The target is glycogen-binding subunit 76A from Scleractinia, the stony corals, and the sequence used may cover just one domain.

Target sequence: MRKNSEFAQVTTELFQRKGMKTDAQQASSMQDSATPGSKRVCFADLVGLKLEFVKTITPCSSEDNLTALADVVSAWKRTHYDINGNVSLGPRTKRLMPCFSPPSKSDGFMKRVFDQNVCLENIACENFVVTGIIRVTNLSYTKEVTVRCTLDDWDTYRDIWADFMSSCSNGKTDKFSFRISVPSDFELHRCMRFAIRYKVLNQEFWDNNNTKNYHVQCL

Starting binder, a 65-residue miniprotein: RYRVVFRVPENGVIEYEAFDADTGELVTSGTFYAPFDIDDEDEIEGQLEVATVATRHKLEELRRQ

Predicted starting complex, target first:
């Protein structure tokens, strides 16, 4: 995979424009996602049935993050070419699984956010796509949040931009979201590792999971 | 406009079905894996937020096809 410093600069401009124009729409979407599920979860759990939540999603017309993510996926495909060409015998369903406890569950999560200015909040994986939410301190209007990830134990890495989601904590913190697509030929039992960089006011802050980085394993 | 139903059958698993809110037709479905405990309501709320973001991206990608 190649480093995309020039591409990153162009993508950063698009993120800033997009974030400015969607404040009302973003706030509406985020408010919807934060409210309904918790009440129904409590009741449904008592009867031992599957817990159900209903969410209505309004389509977004801008796709700037999908373009940057597609470039990362293309780069990873070029580096993970299958030289064997063999066909797998029988069905094997590989998937990605996070290998860490949810940071937001920790009693000290908000203290970490204010102490280190950036922290992964939550993560979810579907097949070979990783989606996450990052919490940052609101130190300035202009922020750059990126996820630095590796598929080869840091022999190479890629930086993936996160998008602004919402303002939180009475304007003291913001949420950003990111999406990583991992090539489907990623080897079983290998780990994708990542850390988060927050650049603001000519300062740079990192969340590297207390020096261990975050790990997502192919199983 | 889409209507998404999320189900949490066990620890660390979120199943979903996304429907066209106007026609009622199933558009897509899938399963998210996330590090959460089914007994923690606040943790589940946070995971549903991530799952909503992920589902929105998938639906937007499908519309571009």
């Amino acid at each position: 995979m190649r480093k995309n410093s020039e591409f990153a600069q162009v993508t950063t401009e698009l993120f800033q424009r997009k974030g400015m124009k969607t404040d009302a729409q973003q706030a509406s979407s985020m408010q919807d996602s934060a409210t309904p599920g918790s009440k129904r979860v409590c009741f449904a759990d008592l009867v031992g049935l599957k817990l159900e939540f209903v969410k209505t999603i309004t389509p977004c017309s801008s796709e700037d993050n999908l373009t940057a993510l597609a470039d990362v996926v293309s780069a990873w495909k070029r580096t993970h070419y299958d030289i064997n060409g063999n066909v797998s015998l029988g069905p094997r369903t590989k998937r990605l699984m996070p290998c860490f406890s949810p940071p937001s569950k920790s009693d000290g999560f908000m203290k970490r956010v204010f102490d280190q200015n950036v922290c992964l909040e939550n993560i979810a994986c579907e097949n070979f796509v990783v989606t996450g939410i990052i919490r940052v301190t609101n130190l300035s209007y202009t922020k750059e949040v990126t996820v630095r990830c590796t598929l080869d134990d840091w022999d190479t890495y890629r930086d993936i931009w996160a998008d602004f989601m919402s303002s939180c904590s009475n304007g003291k913190t913001d949420k950003f979201s990111f999406r990583i697509s991992v090539p489907s030929d990623f080897e079983l039992h290998r780990c994708m590792r990542f850390a988060i960089r927050y650049k603001v006011l000519n300062q740079e802050f990192w969340d590297n999971n207390n020096t261990k980085n975050y790990h997502v394993q192919c199983l | 406009r889409y209507r998404v139903v999320f189900r949490v059958p066990e620890n660390g698993v979120i199943e979903y079905e996304a429907f066209d809110a106007d026609t009622g037709e199933l558009v897509t479905s899938g399963t998210f894996y996330a590090p959460f405990d089914i007994d923690d309501e606040d943790e589940i709320e946070g995971q549903l937020e991530v799952a909503t973001v992920a589902t929105r991206h998938k639906l937007e990608e499908l519309r571009r096809q």

The site consisted mostly of strands. The binder's first strand paired with target residues Leu51 to Ile57, while its helix lay across a sheet surface including Ala124, Thr131 and Ile133. All complexes here were modelled, so every binding outcome is a prediction. Each trial was compared with the reference, the best design up to that point.

## Trial 1: Arg3 and Tyr33

Glutamine in place of Arg3, with leucine in place of Tyr33, left the modelled interface about as good as before. Gln3 only grazed the target's Val54, where arginine had packed. Leu33 kept tyrosine's contacts with the target's Arg95 and Met97 and its backbone hydrogen bond to Cys125.

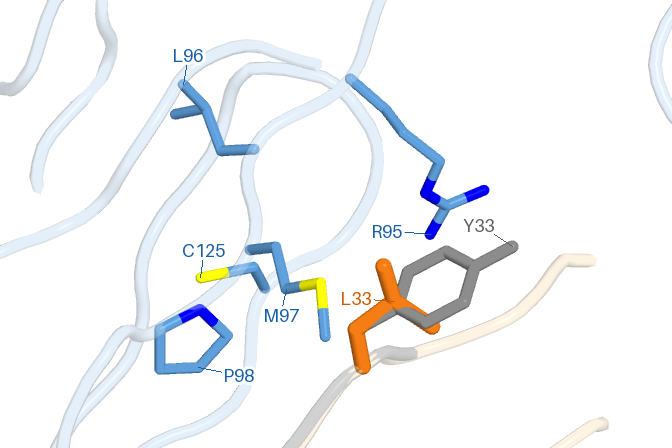
Leucine in place of Tyr33 near target Arg95, Met97 and Cys125, with the old side chain gray, the new one orange and target residues blue. These views use one predicted model apiece and draw its polar contacts as dashes; the text follows the consensus of the predictions, so the two can differ.

## Trial 2: Val5 and Ser29

Leucine in place of Val5 and alanine in place of Ser29 were not expected to change affinity appreciably. Both strand positions remained peripheral, the first brushing the target's Phe53 and Val54, the second its Glu126.

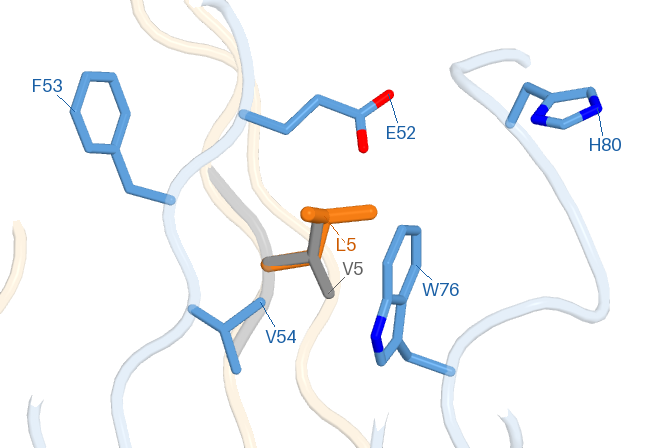
Leucine in place of Val5, near target Glu52, Phe53 and Val54.

## Trial 3: Tyr16 and Thr52

With tryptophan in place of Tyr16 and serine in place of Thr52, the modelled interface deteriorated. Trp16 still hydrogen-bonded to the target's Glu126, but Ser52, lacking threonine's methyl group, lost the helix's packing there against target Lys55 and Ile57. That loss is a plausible cause, although neither mutation was tested alone.

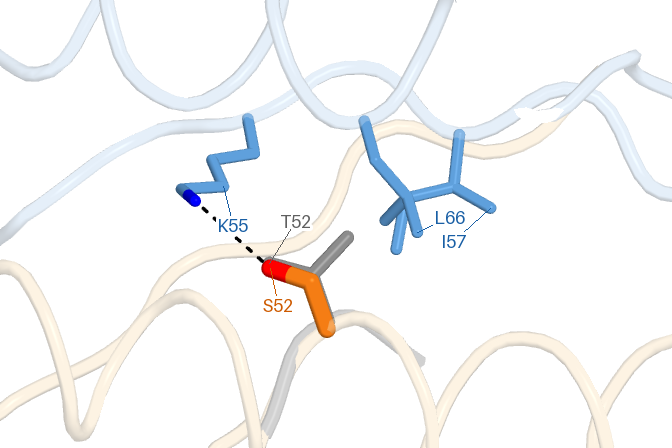
Serine in place of Thr52, near target Lys55 and Ile57.

## Trial 4: Arg1

Threonine in place of Arg1 made little difference to predicted affinity. Packing on the target's Thr56 faded to a light touch, suggesting that this terminal side chain contributed little.

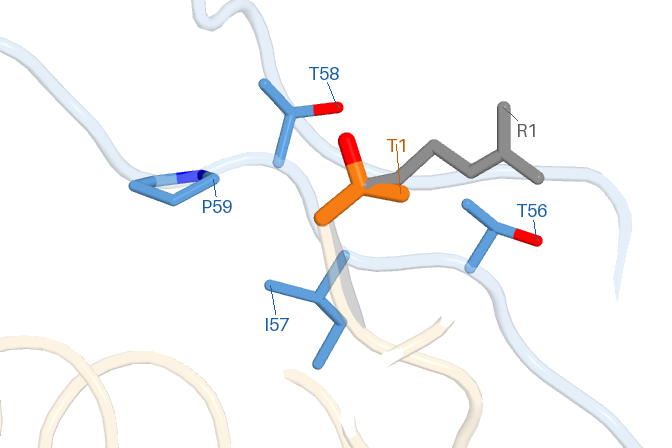
Threonine in place of Arg1, near target Thr56, Ile57 and Pro59.

## Trial 5: Phe36

Serine in place of Phe36 improved the modelled interface, and this design became the reference. The phenylalanine had only skimmed the target's Pro102, and serine made no lasting contact. Its loop neighbours gained instead: Pro35 reached the target's Phe100, while Asp37 engaged Pro102 and Lys105. Removing a bulky, little-used ring may have let the loop settle closer.

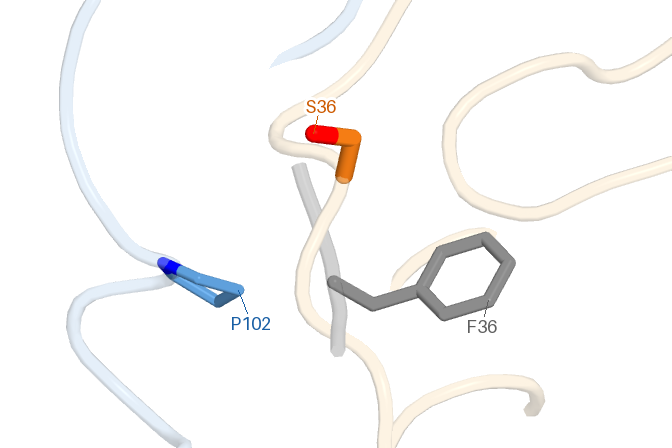
Serine in place of Phe36, near target Pro102.

## Trial 6: Tyr33

The modelled interface held steady with phenylalanine in place of Tyr33. Packing on the target's Arg95 and Met97 survived, as did the backbone bond to Cys125, so the hydroxyl appeared dispensable.

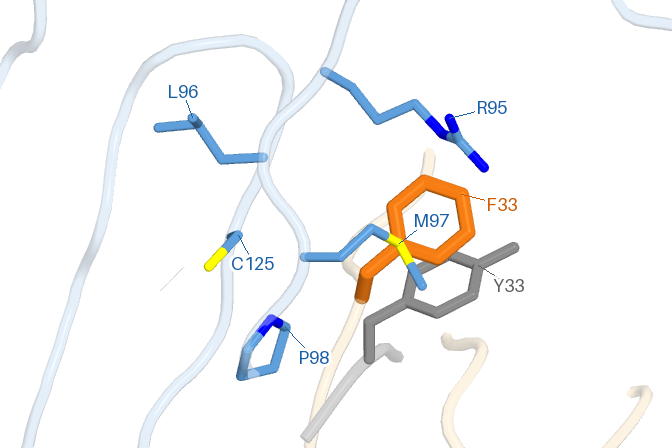
Phenylalanine in place of Tyr33, near target Arg95, Met97 and Cys125.

## Trial 7: Asp37

Tryptophan in place of Asp37 was expected to reduce affinity. Aspartate had hydrogen-bonded to the target's Ser101 and formed a salt bridge with Lys105, whereas the uncharged ring only rested on Pro102. The binder's Asp39 also lost its bridge to Lys105.

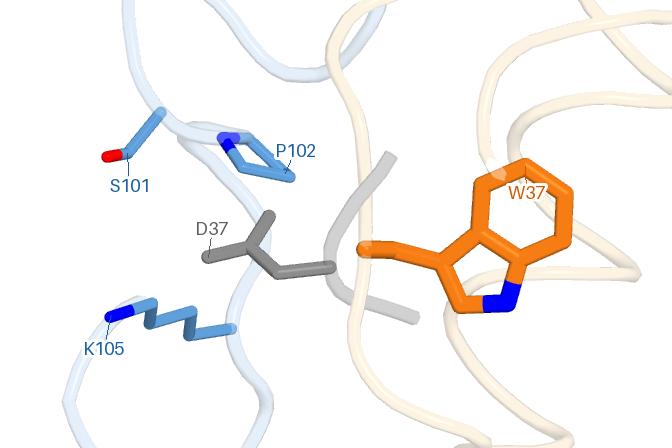
Tryptophan in place of Asp37, near target Ser101, Pro102 and Lys105.

## Trial 8: Ser29

Alanine in place of Ser29, now alone, left predicted affinity essentially unchanged. Either residue made only glancing contact with the target's Glu126. Elsewhere, the binder's Asp40 replaced Asp39 as a partner for target Lys105.

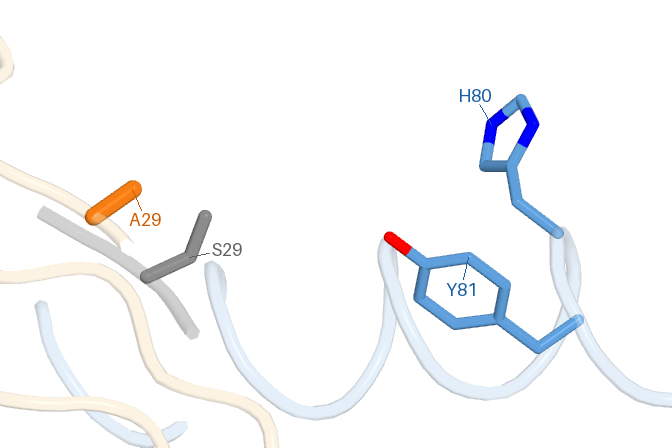
Alanine in place of Ser29, near target His80 and Tyr81.

## Trial 9: Asp37

The modelled interface deteriorated with methionine in place of Asp37. Like tryptophan, it kept only the packing on the target's Pro102. A flexible chain and a rigid ring thus fared alike, pointing to the lost polar contacts with target Ser101 and Lys105 as the likely cost.

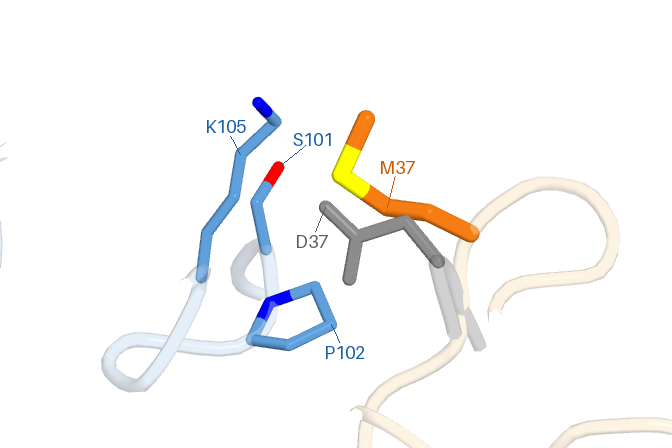
Methionine in place of Asp37, near target Ser101, Pro102 and Lys105.

## Trial 10: Ser29

Proline in place of Ser29 neither improved nor harmed the modelled interface noticeably. Although proline often disrupts strands, it kept the same faint contact with the target's Glu126, and the binder's Thr31 gained a backbone hydrogen bond to that residue.

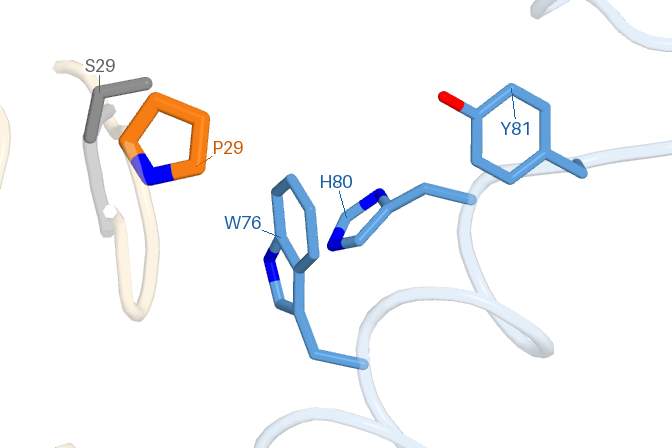
Proline in place of Ser29, near target Trp76, His80 and Tyr81.

## Trial 11: Val27

Predicted affinity stayed level with isoleucine in place of Val27. Neither side chain on this strand consistently reached the target, so the extra carbon had no target surface to cover.

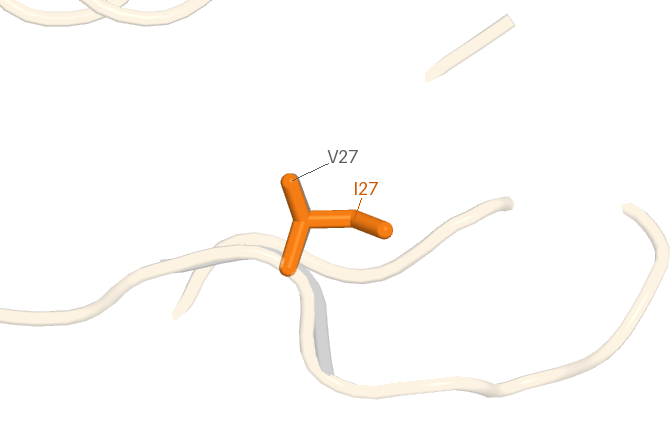
Isoleucine in place of Val27, with no target residue close enough to draw.

## Trial 12: Arg3

Serine in place of Arg3 gave a comparable modelled interface. The short side chain gave up packing on the target's Val54 and merely brushed Lys55 and Thr56, implying that arginine's reach mattered little.

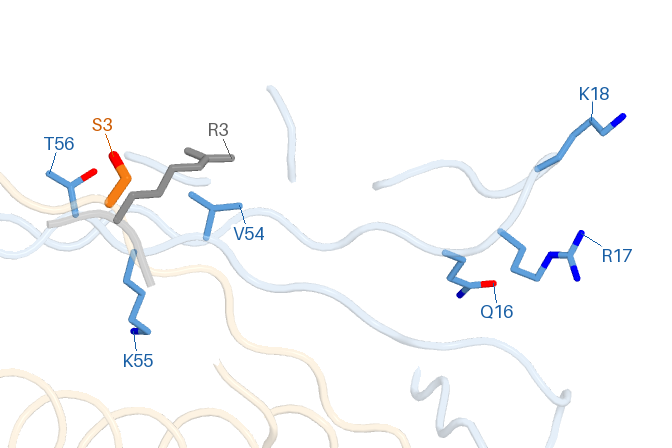
Serine in place of Arg3, near target Val54, Lys55 and Thr56.

## Trial 13: Val50

Glutamine in place of Val50 was expected to reduce affinity sharply. From the helix, valine had nestled against the target's Asn122, Ile123, Ala124, Thr131, Gly132 and Ile133. The variant could not be placed on the target with confidence, so its contacts are unknown, but a longer, polar side chain probably could not fit this snug hollow.

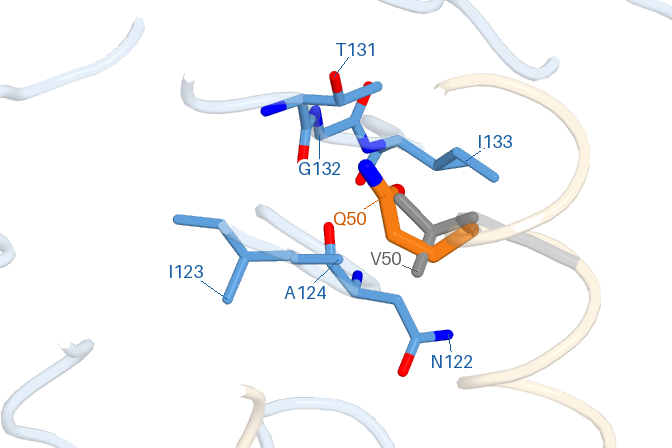
Glutamine in place of Val50, laid onto the earlier pose near target Ala124, Thr131 and Ile133.

## Trial 14: Asp40 and Glu49

Leucine in place of Asp40, together with aspartate in place of Glu49, made the modelled interface deteriorate. Glu49 had packed on the target's Ile133 and Met165 and formed a salt bridge with Lys175; the shorter aspartate lost these interactions despite keeping the charge. Leu40 newly packed on target Lys105, while the binder's Asp37 lost its bridge there. Either mutation could have been responsible.

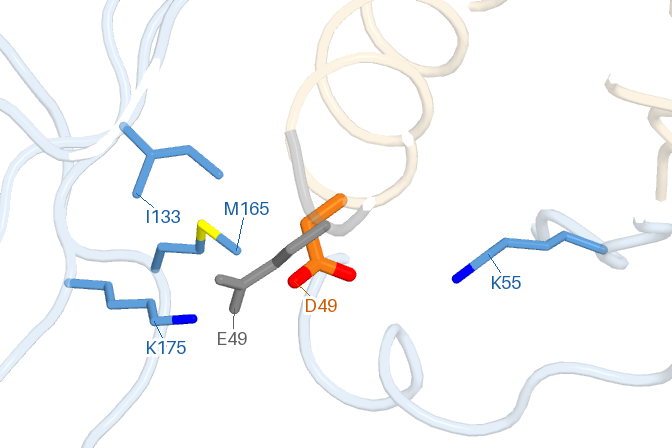
Aspartate in place of Glu49, near target Ile133, Met165 and Lys175.

## Trial 15: Val8 and Ile38

Arginine in place of Val8 and alanine in place of Ile38 were expected to enhance affinity, and both entered the reference. The contacts do not explain the gain. Val8's packing on the target's Phe53 disappeared, neither new loop residue held a steady contact, and the binder's Arg7 lost its salt bridge to target Glu52.

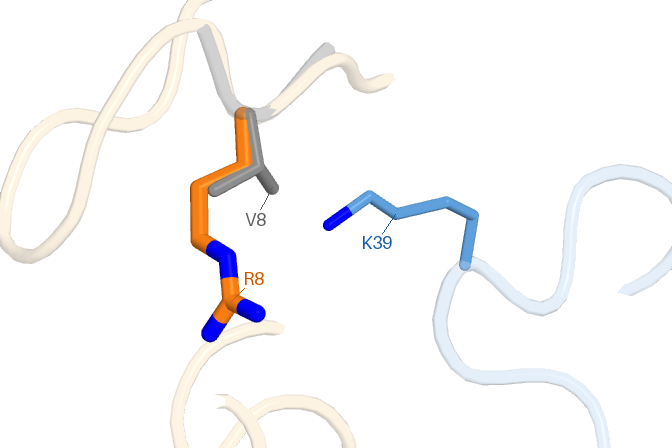
Arginine in place of Val8, near target Lys39.

## Trial 16: Arg3

Alanine in place of Arg3 had no clear effect on the modelled interface. Arginine had only grazed the target's Asp45 in this reference, and alanine grazed Lys55, again suggesting a tolerant position.

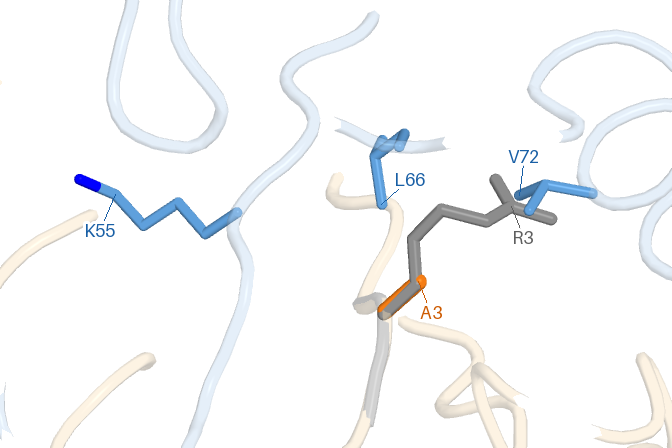
Alanine in place of Arg3, near target Lys55, Leu66 and Val72.

## Trial 17: Val4

With alanine in place of Val4, the modelled interface improved, giving a new reference. Val4 no longer held a steady contact, whereas Ala4 restored the starting design's backbone hydrogen bond to the target's Lys55. The binder's Arg8 also gained hydrogen bonds to the backbone of target Lys50 and Leu51. The smaller side chain may have let the strands pair more closely.

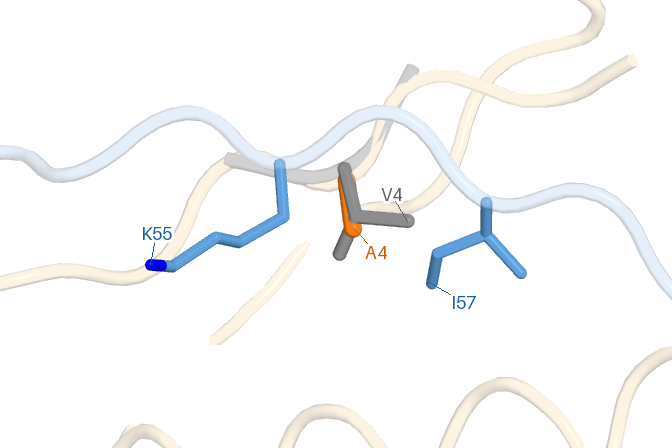
Alanine in place of Val4, near target Lys55 and Ile57.

## Trial 18: Phe6

Tryptophan in place of Phe6 was expected to reduce affinity. Trp6 packed on the target's Phe53 but lost phenylalanine's backbone bond to it and its packing on Lys55. The binder's Arg8 also let go of target Lys50 and Leu51, as though the larger ring had pried the strands apart.

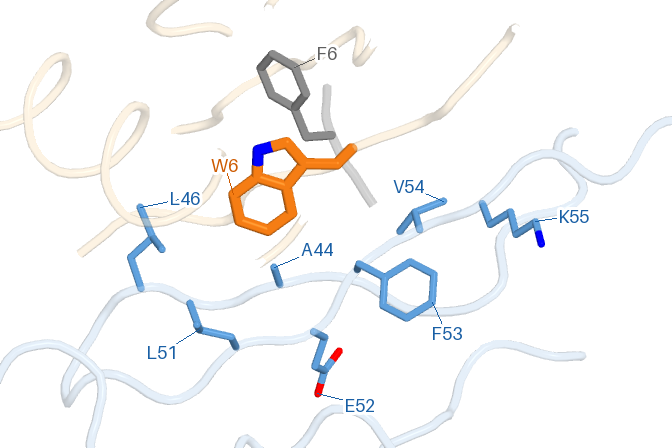
Tryptophan in place of Phe6, near target Leu51, Phe53 and Lys55.

## The final design

The best design came from trial 17 and carried Ala4, Arg8, Ser36 and Ala38. Its interface was modelled with confidence and was greatly improved over the start.

Final sequence: RYRAVFRRPENGVIEYEAFDADTGELVTSGTFYAPSDADDEDEIEGQLEVATVATRHKLEELRRQ

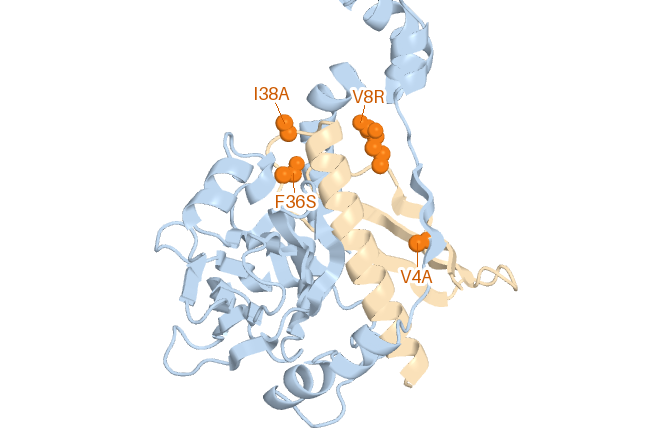
The final complex, with the target pale blue, the binder pale orange and the mutated side chains as orange spheres.

The predictions favor a binder that pairs backbone to backbone with the target's Leu51 to Ile57, through binder positions 2, 4, 6 and 8. Alanine suited position 4 and phenylalanine position 6, where tryptophan is best avoided. Arg8 bonded well in the final model, though it was never tested apart from Ala38.

On the helix, they most strongly favor a compact, nonpolar residue such as valine at position 50, over the target's Ala124, Thr131 and Ile133. Keeping Glu49 long enough to reach target Lys175, and Thr52 against target Ile57, also looks prudent, although that evidence came from paired mutations.

In the loop facing the target's Pro102 and Lys105, the models preferred small, polar Ser36 to phenylalanine and Asp37 to large hydrophobic residues, even though Asp37's salt bridge was absent from the final model. Position 33 accepted aromatic or aliphatic packing on target Arg95 and Met97, while the mutations tried at binder positions 1, 3, 5, 27 and 29 made little predicted difference.